A nanobody against an Anayavirus recombinase-domain protein

The surface this nanobody covers is a patch of strands and loops, where small hydrophobic side chains and exposed glycines lie beside positively charged arginines. It belongs to an Anayavirus protein containing a resolvase/invertase-type recombinase catalytic domain.

Target sequence: MSEAVIELKADRQHGLTTALLDVALANARRGDLVVFWSPSSRESAEAFRMSRQLLDRQVVRVCAANGNQYVDYGSGGRVQFVWGRSREDVLCDTRTCGAAVYVFDDDHGSGAHIVRRNAMRDTRERARYF

Starting nanobody: QVQLVESGGGLVQTGDSLRLSCAASGRTFDIDSMGWFRQAPGKERELVAAIYFEVDYTYYADFAKGRFTISRDNAKNMLYLRMSSLKPEDTAVYYCAARDKSDTRPYWRYYGYWGQGTQVTVSS

The predicted pose of the binder on its target:
Amino acid sequence: MSEAVIELKADRQHGLTTALLDVALANARRGDLVVFWSPSSRESAEAFRMSRQLLDRQVVRVCAANGNQYVDYGSGGRVQFVWGRSREDVLCDTRTCGAAVYVFDDDHGSGAHIVRRNAMRDTRERARYF
Amino acid sequence: QVQLVESGGGLVQTGDSLRLSCAASGRTFDIDSMGWFRQAPGKERELVAAIYFEVDYTYYADFAKGRFTISRDNAKNMLYLRMSSLKPEDTAVYYCAARDKSDTRPYWRYYGYWGQGTQVTVSS
Repeated sequence: MSEAVIELKADRQHGLTTALLDVALANARRGDLVVFWSPSSRESAEAFRMSRQLLDRQVVRVCAANGNQYVDYGSGGRVQFVWGRSREDVLCDTRTCGAAVYVFDDDHGSGAHIVRRNAMRDTRERARYF
Repeated sequence: QVQLVESGGGLVQTGDSLRLSCAASGRTFDIDSMGWFRQAPGKERELVAAIYFEVDYTYYADFAKGRFTISRDNAKNMLYLRMSSLKPEDTAVYYCAARDKSDTRPYWRYYGYWGQGTQVTVSS
């Protein structure tokens, strides 16, 4: 499967999470399934709260449930907030591997980065994982 | 249970207009969105247009913008798709679908209620 990786090397103090959220939301607005990954549940909850300030009228559903937070667009796109799993687990796990865009708000290991998967399975398998 | 019955399909010529209807019956109170999907031979089912009741939002796929109009008659529990400027590539089985408000899945292809489909064939 082909992938495009964009690495962000800027200071991670302020604004970076907002910039990453802007990217995630823009892709979901176009109809993509997007995973927004954070290192911990606390950071994920904070990213979700921050995302609430960035939503527009194209959002049709917001789920704030503990452990299952997401934003849905009328296009069918979604940003799903996850945490704590390794990057490899998120990219390879059958429950999350169907997303087109992965945004890693990683402040330690590989650093903040975005993975876009262009792999079009010539099947309906991608839709089954969500 | 909700039942969906499509009608209005048929054979038309390029450039024609056609209106599809979907009658919803049963426990329709629990439905929070409806949409039209289509599937051409050898292709995956795709969303054409959707309407979200609570937020009063209407979505159209790029190929449908400017040519198709989705609308709803709440009093009659009817969903419509008016298709104009039809092209041979619009040839497909068109499905009405509805989503229960408890369904948390992101794609409309997994709506819990589906009609039988109505064939639309556009000749050149």

Residues are numbered sequentially along each chain, with no antibody numbering scheme. All structures here are computed, as is every verdict on whether a mutation strengthens, weakens or preserves binding; nothing was measured.

At the start, the binder's CDR2 loop rests against the target's Gln58, Val60, Gly74 and Ser75. Its CDR3 loop lies over the target's Leu33 and Gly76 and makes backbone hydrogen bonds to the target's Arg61 and Arg78. Each mutant is built from the best design so far and compared with it.

1. In short, what is the expected effect of Asp103Gly on binding? It is expected to diminish binding greatly. The binder's Asp103, in CDR3, hydrogen-bonds through its backbone to the target's Arg61, whereas the mutant has no reliable modelled position on the target. Glycine still has those backbone atoms, so the aspartate side chain may help hold the loop in shape or offer a useful negative charge near the arginine. The starting design stays.

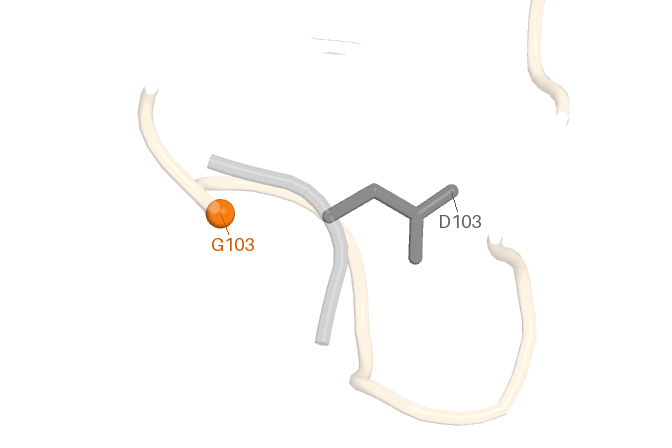
Asp103Gly overlaid on the earlier design's pose, with the old side chain gray and the new one orange; target residues, blue in the close-ups, are too distant to appear here. Throughout, dashed lines are the polar contacts of just the one model drawn; the discussion ignores those that don't recur across predictions.

2. Do Tyr52Lys, Thr104Asn and Pro106Val together impair predicted binding? Yes, severely. The binder's Tyr52, in CDR2, lies against the target's Val60 and Gly74 and hydrogen-bonds to the Gly74 backbone. In CDR3, Thr104 makes a backbone hydrogen bond to the target's Arg78, and Pro106 nestles against the target's Leu33 and Arg78. The mutant cannot be placed with confidence. Losing an aromatic ring or proline's rigidity could each matter, but no single mutation can be blamed, and all are dropped.

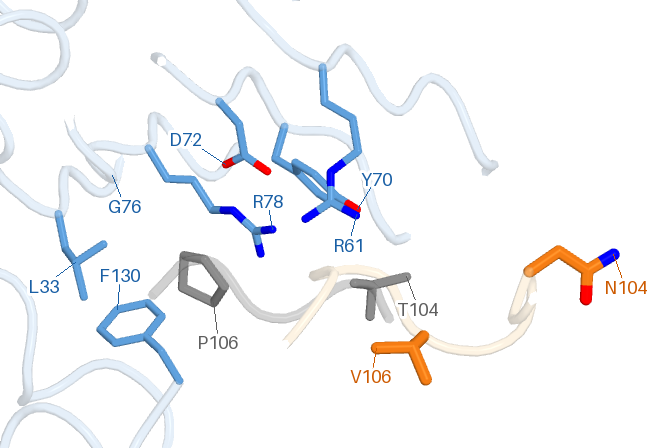
Pro106Val and Thr104Asn overlaid on the earlier pose, with target residues including Leu33, Arg61 and Arg78.

3. Could you tell me whether Thr104Arg, Pro106Val and Tyr107Asn are likely to hurt the interaction? Yes, the prediction is that they hurt it badly. These CDR3 mutations replace the threonine and proline that meet the target's Arg78, along with a tyrosine that only grazes the target's Gly76. No convincing complex emerges. An extra arginine near Arg78 may be repelled, and valine may loosen the loop, though the effects cannot be separated. The starting design remains in place.

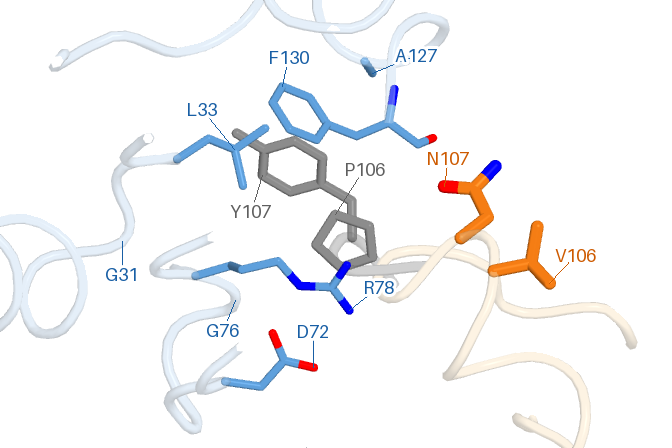
Tyr107Asn and Pro106Val overlaid on the earlier pose, with target residues including Leu33, Asp72, Gly76 and Arg78.

4. True or false: the Trp108Lys mutant is predicted to bind less tightly than the best design so far. False; it is predicted to bind more tightly. The binder's Trp108, in CDR3, rests only on the target's Gly76. Lysine keeps that contact, adds a backbone-to-backbone hydrogen bond with Gly76, lies against the target's Leu33 and hydrogen-bonds to the backbone of the target's Gly31. Its slender chain seems to suit the site, offering carbon for packing and an amine at the tip for bonding. This mutant becomes the best design so far.

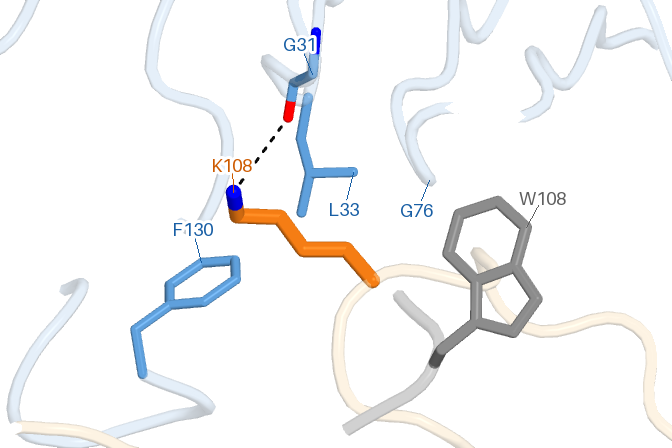
Trp108Lys, with the old binder overlaid on the new pose, beside the target's Gly31, Leu33, Gly76 and Phe130.

5. What is Arg99Lys expected to do to binding? It is expected to weaken it sharply. The binder's Arg99, in CDR3, sits near the target's Arg61, and lysine leaves that pairing of positive charges unresolved. The binder also shifts, and its Lys108 loses contact with the target's Leu33. That movement may contribute to the loss, but the contacts at position 99 do not explain it. Arg99 is kept.

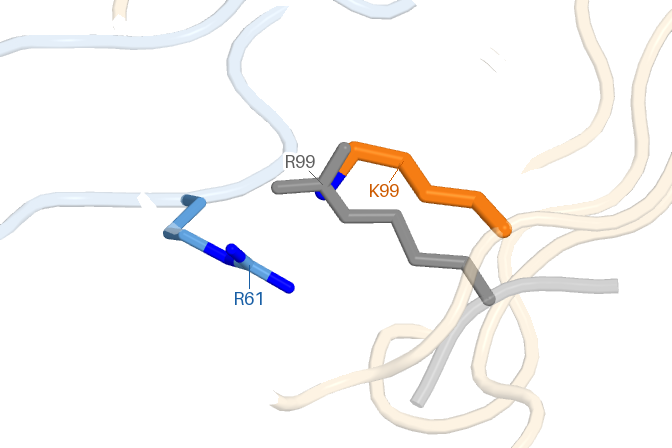
Arg99Lys beside the target's Arg61.

6. Does combining Tyr52Lys, Tyr59Met and Thr104Gln impair binding in the model? Yes, heavily. The binder gives up the Tyr52 ring on the target's Val60 and Gly74, the Tyr59 ring on the target's Gly74 and Ser75, and the threonine whose backbone bonds to the target's Arg78. Its position becomes uncertain. Flat rings can lie close against an exposed glycine, and flexible side chains may be poor substitutes, although neither tyrosine is changed alone. None of these mutations is carried forward.

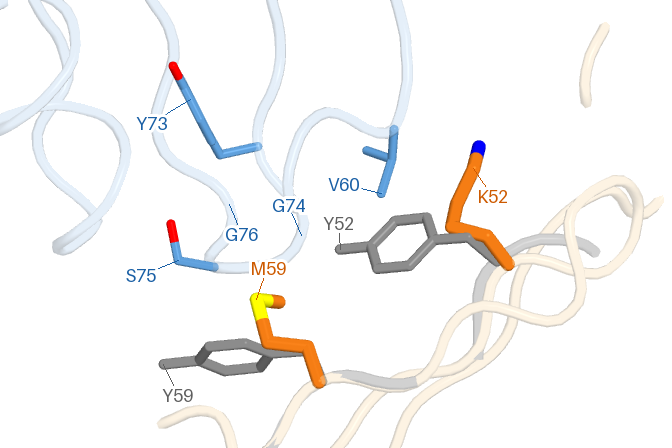
Tyr52Lys and Tyr59Met overlaid on the earlier pose, with target residues including Val60, Gly74 and Ser75.

7. Are Ile31Leu, Asp56Gly and Tyr110His likely to hurt the interaction? No, they are predicted to help. The binder's positions 31, in CDR1, and 56, in CDR2, have no lasting contact with the target before or after. Tyr110 in CDR3 has none either, but histidine there leans on the target's last residue, Phe130, and hydrogen-bonds to its backbone. That makes histidine a plausible contributor, though the other mutations could act through loop shape. All three enter the best design so far.

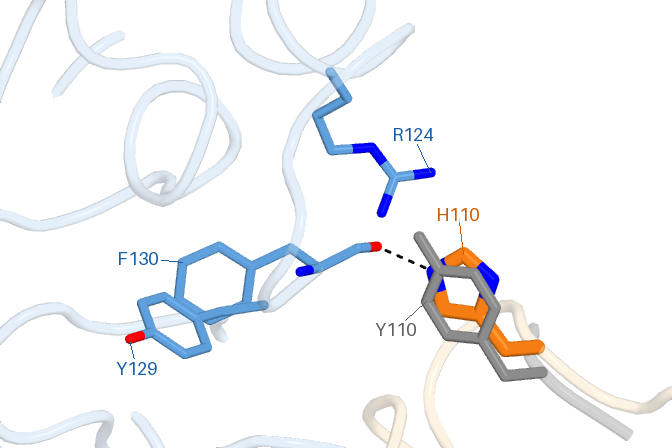
Tyr110His with the target's Arg124, Tyr129 and Phe130.

8. True or false: the His110Ile mutant is expected to bind less tightly than the best design so far. True, it is expected to bind less tightly. Isoleucine loses both the packing and the hydrogen bond with the target's Phe130, and the binder shifts. This single mutation supports a role for histidine. Since tyrosine also makes no lasting contact here, the site appears to prefer a compact ring with a well-placed polar atom. His110 stays.

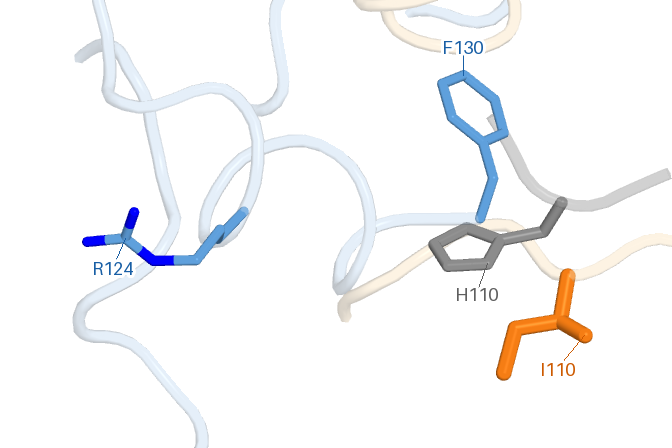
His110Ile with the target's Arg124 and Phe130.

9. Briefly, what effect is Tyr107Val expected to have? It is expected to diminish binding. In the best design so far, the binder's Tyr107 now lies against the target's Val60, Arg61 and Asp72. Valine touches only the target's Gly76, and the neighboring binder residue Lys108 loses its backbone hydrogen bond to that glycine. The binder's Arg109 gains a hydrogen bond to the backbone of the target's Gly98, apparently too little to compensate. Valine is probably too short to cover the tyrosine's site, and it is not adopted.

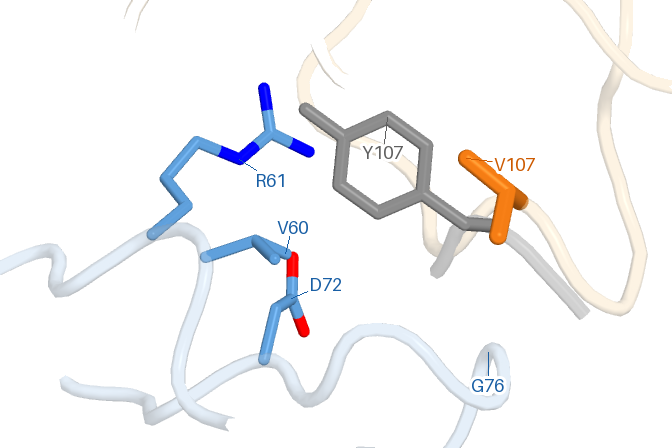
Tyr107Val with the target's Val60, Arg61, Asp72 and Gly76.

10. Does Arg99Lys impair predicted binding now that the binder carries Leu31, Gly56 and His110? No; predicted binding is left about the same. Either side chain places a positive charge near the target's Arg61. The contrast with mutant 5 suggests that this mutation's effect depends on the rest of the binder, perhaps because the later design sits more securely. With nothing gained, Arg99 remains.

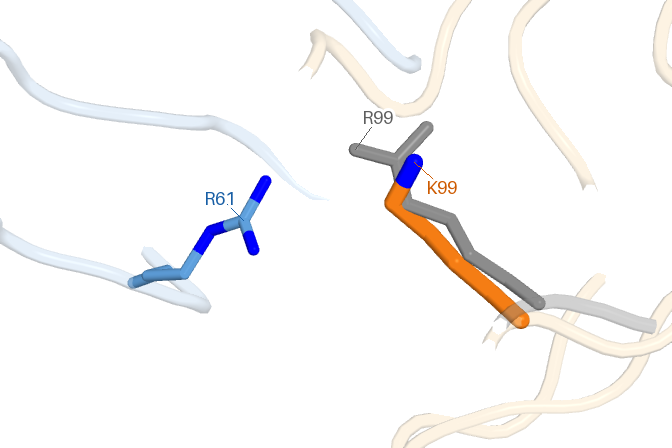
Arg99Lys in the later design, next to the target's Arg61.

11. Could you say whether Asp32Trp is likely to hurt the interaction? Yes, it is predicted to hurt a great deal. The binder's Asp32, in CDR1, just brushes the target's Arg61, and tryptophan makes only glancing contact with Val60 and Arg61. The binder's Arg105 loses its backbone hydrogen bond to Arg61, Tyr107 trades packing on Arg61 for a hydrogen bond to it, and Arg109 gains a bond to the backbone of the target's Gly98. Added bulk and the loss of a negative charge may unsettle the arrangement around Arg61. Asp32 is retained.

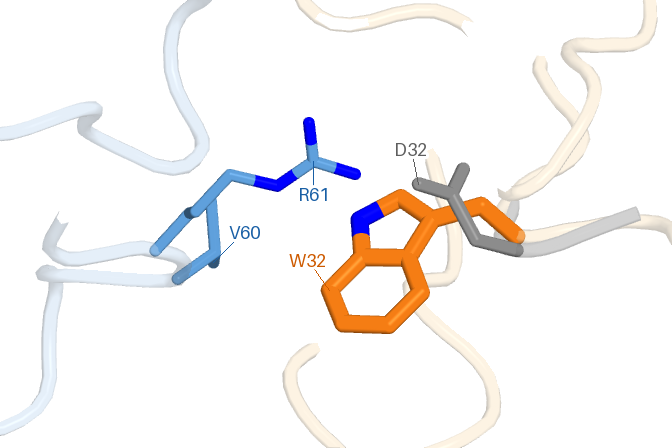
Asp32Trp with the target's Val60 and Arg61.

12. True or false: the mutant with Tyr59Pro, Asp103Ser and Arg109Gly is predicted to bind less tightly than the best design so far. True, and by a wide margin. The binder's Tyr59 covers the target's Gly74 and Ser75, Asp103 bonds through its backbone to the target's Arg61, and Arg109 skims the target's Arg124. After the mutations, no dependable binding arrangement is found. Proline and glycine could both disturb the backbone, and replacing Asp103 echoes mutant 1, but their shares are unknown. The set is discarded.

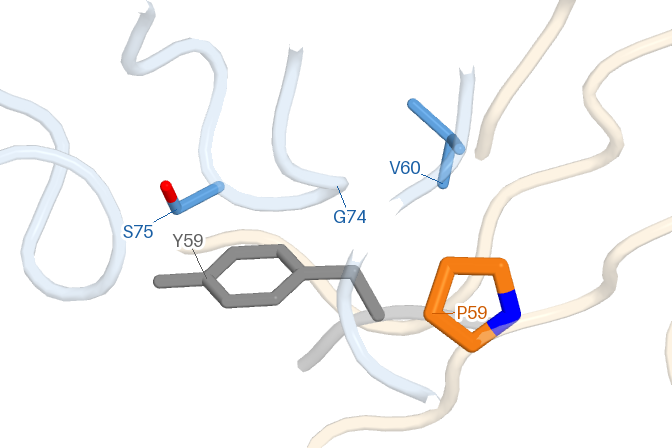
Tyr59Pro with the target's Val60, Gly74 and Ser75.

13. What is the expected effect of Lys108Leu? It is expected to reduce binding. Leucine preserves the packing and backbone hydrogen bond with the target's Gly76 but loses the contacts with the target's Gly31 and Leu33. Tryptophan lacks those two contacts as well, which suggests that lysine's reach and polar tip count for more here than hydrophobic bulk. Lys108 stays.

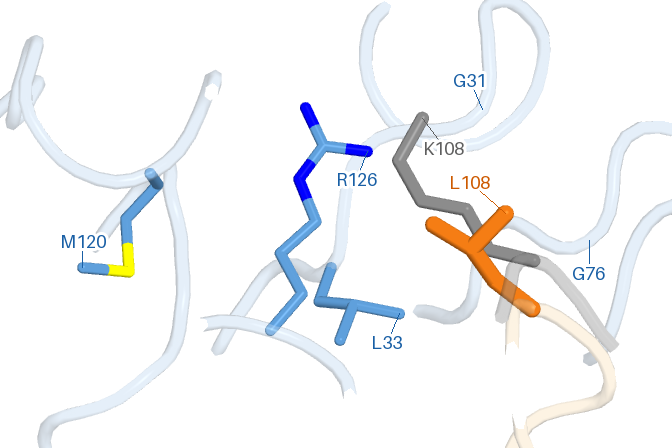
Lys108Leu with target residues including Gly31, Leu33 and Gly76.

14. Do Tyr59Leu, Asp103Tyr and Pro106Tyr impair modelled binding? Yes, drastically. Besides replacing the binder's ring on the target's Gly74 and Ser75 and its aspartate near the target's Arg61, they remove a proline that now fits against the target's Leu33, Arg78, Tyr129 and Phe130. The mutant finds no trustworthy placement. Two large rings may crowd CDR3, though the cause cannot be assigned to one position. The best design so far is unchanged.

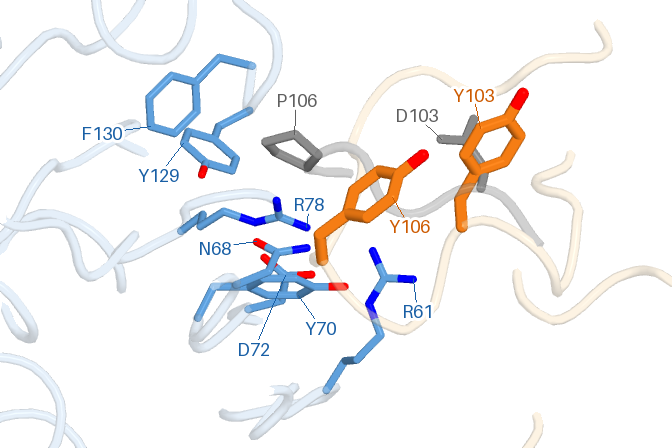
Pro106Tyr and Asp103Tyr overlaid on the earlier pose, with target residues including Arg61, Arg78, Tyr129 and Phe130.

15. Is Arg105Tyr likely to hurt the interaction? Yes, the predicted loss is large. The binder's Arg105, in CDR3, hydrogen-bonds through its backbone to the target's Arg61, and with tyrosine the complex can no longer be modelled confidently. Tyrosine could in principle make the same bond, so the contacts leave this unexplained; an effect on loop shape is one possibility. Arg105 is kept.

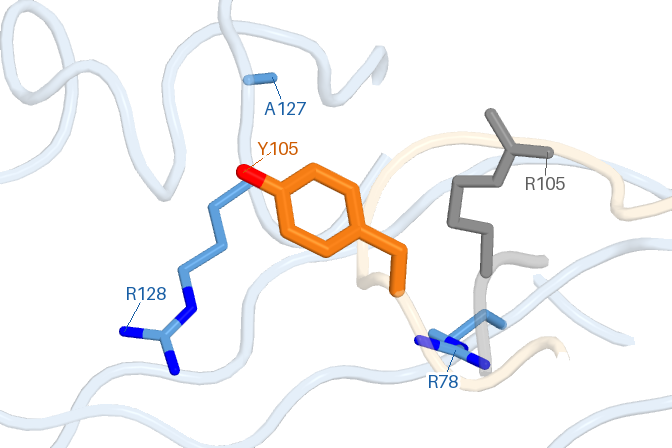
Arg105Tyr overlaid on the earlier pose, with the target's Arg78, Ala127 and Arg128.

The best design overall is mutant 7, which carries Ile31Leu, Asp56Gly, Trp108Lys and Tyr110His. It is predicted to bind far better than the starting nanobody, with moderate confidence in the modelled interface.

Final sequence: QVQLVESGGGLVQTGDSLRLSCAASGRTFDLDSMGWFRQAPGKERELVAAIYFEVGYTYYADFAKGRFTISRDNAKNMLYLRMSSLKPEDTAVYYCAARDKSDTRPYKRHYGYWGQGTQVTVSS

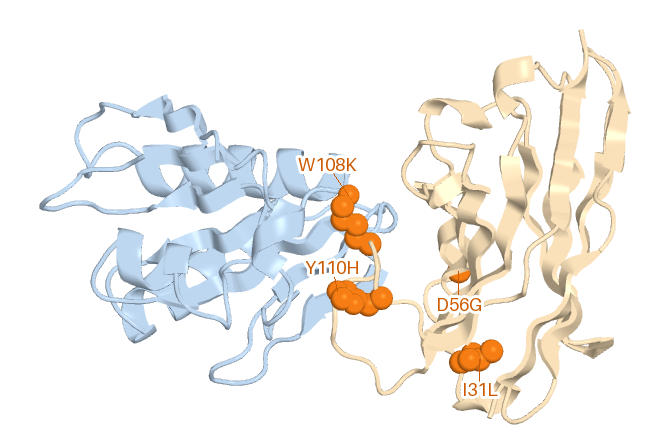
The whole final complex, with the target pale blue, the binder pale orange and the side chains that differ from the start as orange spheres.

What does this target want from a binder? The predictions favor a CDR3 with a long, polar-tipped lysine at 108 for the target's Gly31, Leu33 and Gly76, a histidine at 110 for the target's Phe130, and a large tyrosine ring at 107 across the target's Val60, Arg61 and Asp72. They also favor keeping the binder's Asp103, Thr104, Arg105 and Pro106, whose backbone bonds and close fit engage the target's Arg61 and Arg78. The evidence is firmest for Asp103 and Arg105, which were changed alone.

In CDR2, the binder's Tyr52, Val55, Tyr57 and Tyr59 supply mostly aromatic cover around the target's Val60 and Gly74, and its framework Glu44 forms a salt bridge with the target's Arg121, though none of these was tested singly. Lysine at binder position 99 brings no predicted gain. The predictions argue against aliphatic replacements at 107, 108 and 110, against trading Asp32 for a bulky ring, and against assuming that a side chain is dispensable because its residue touches the target only through the backbone.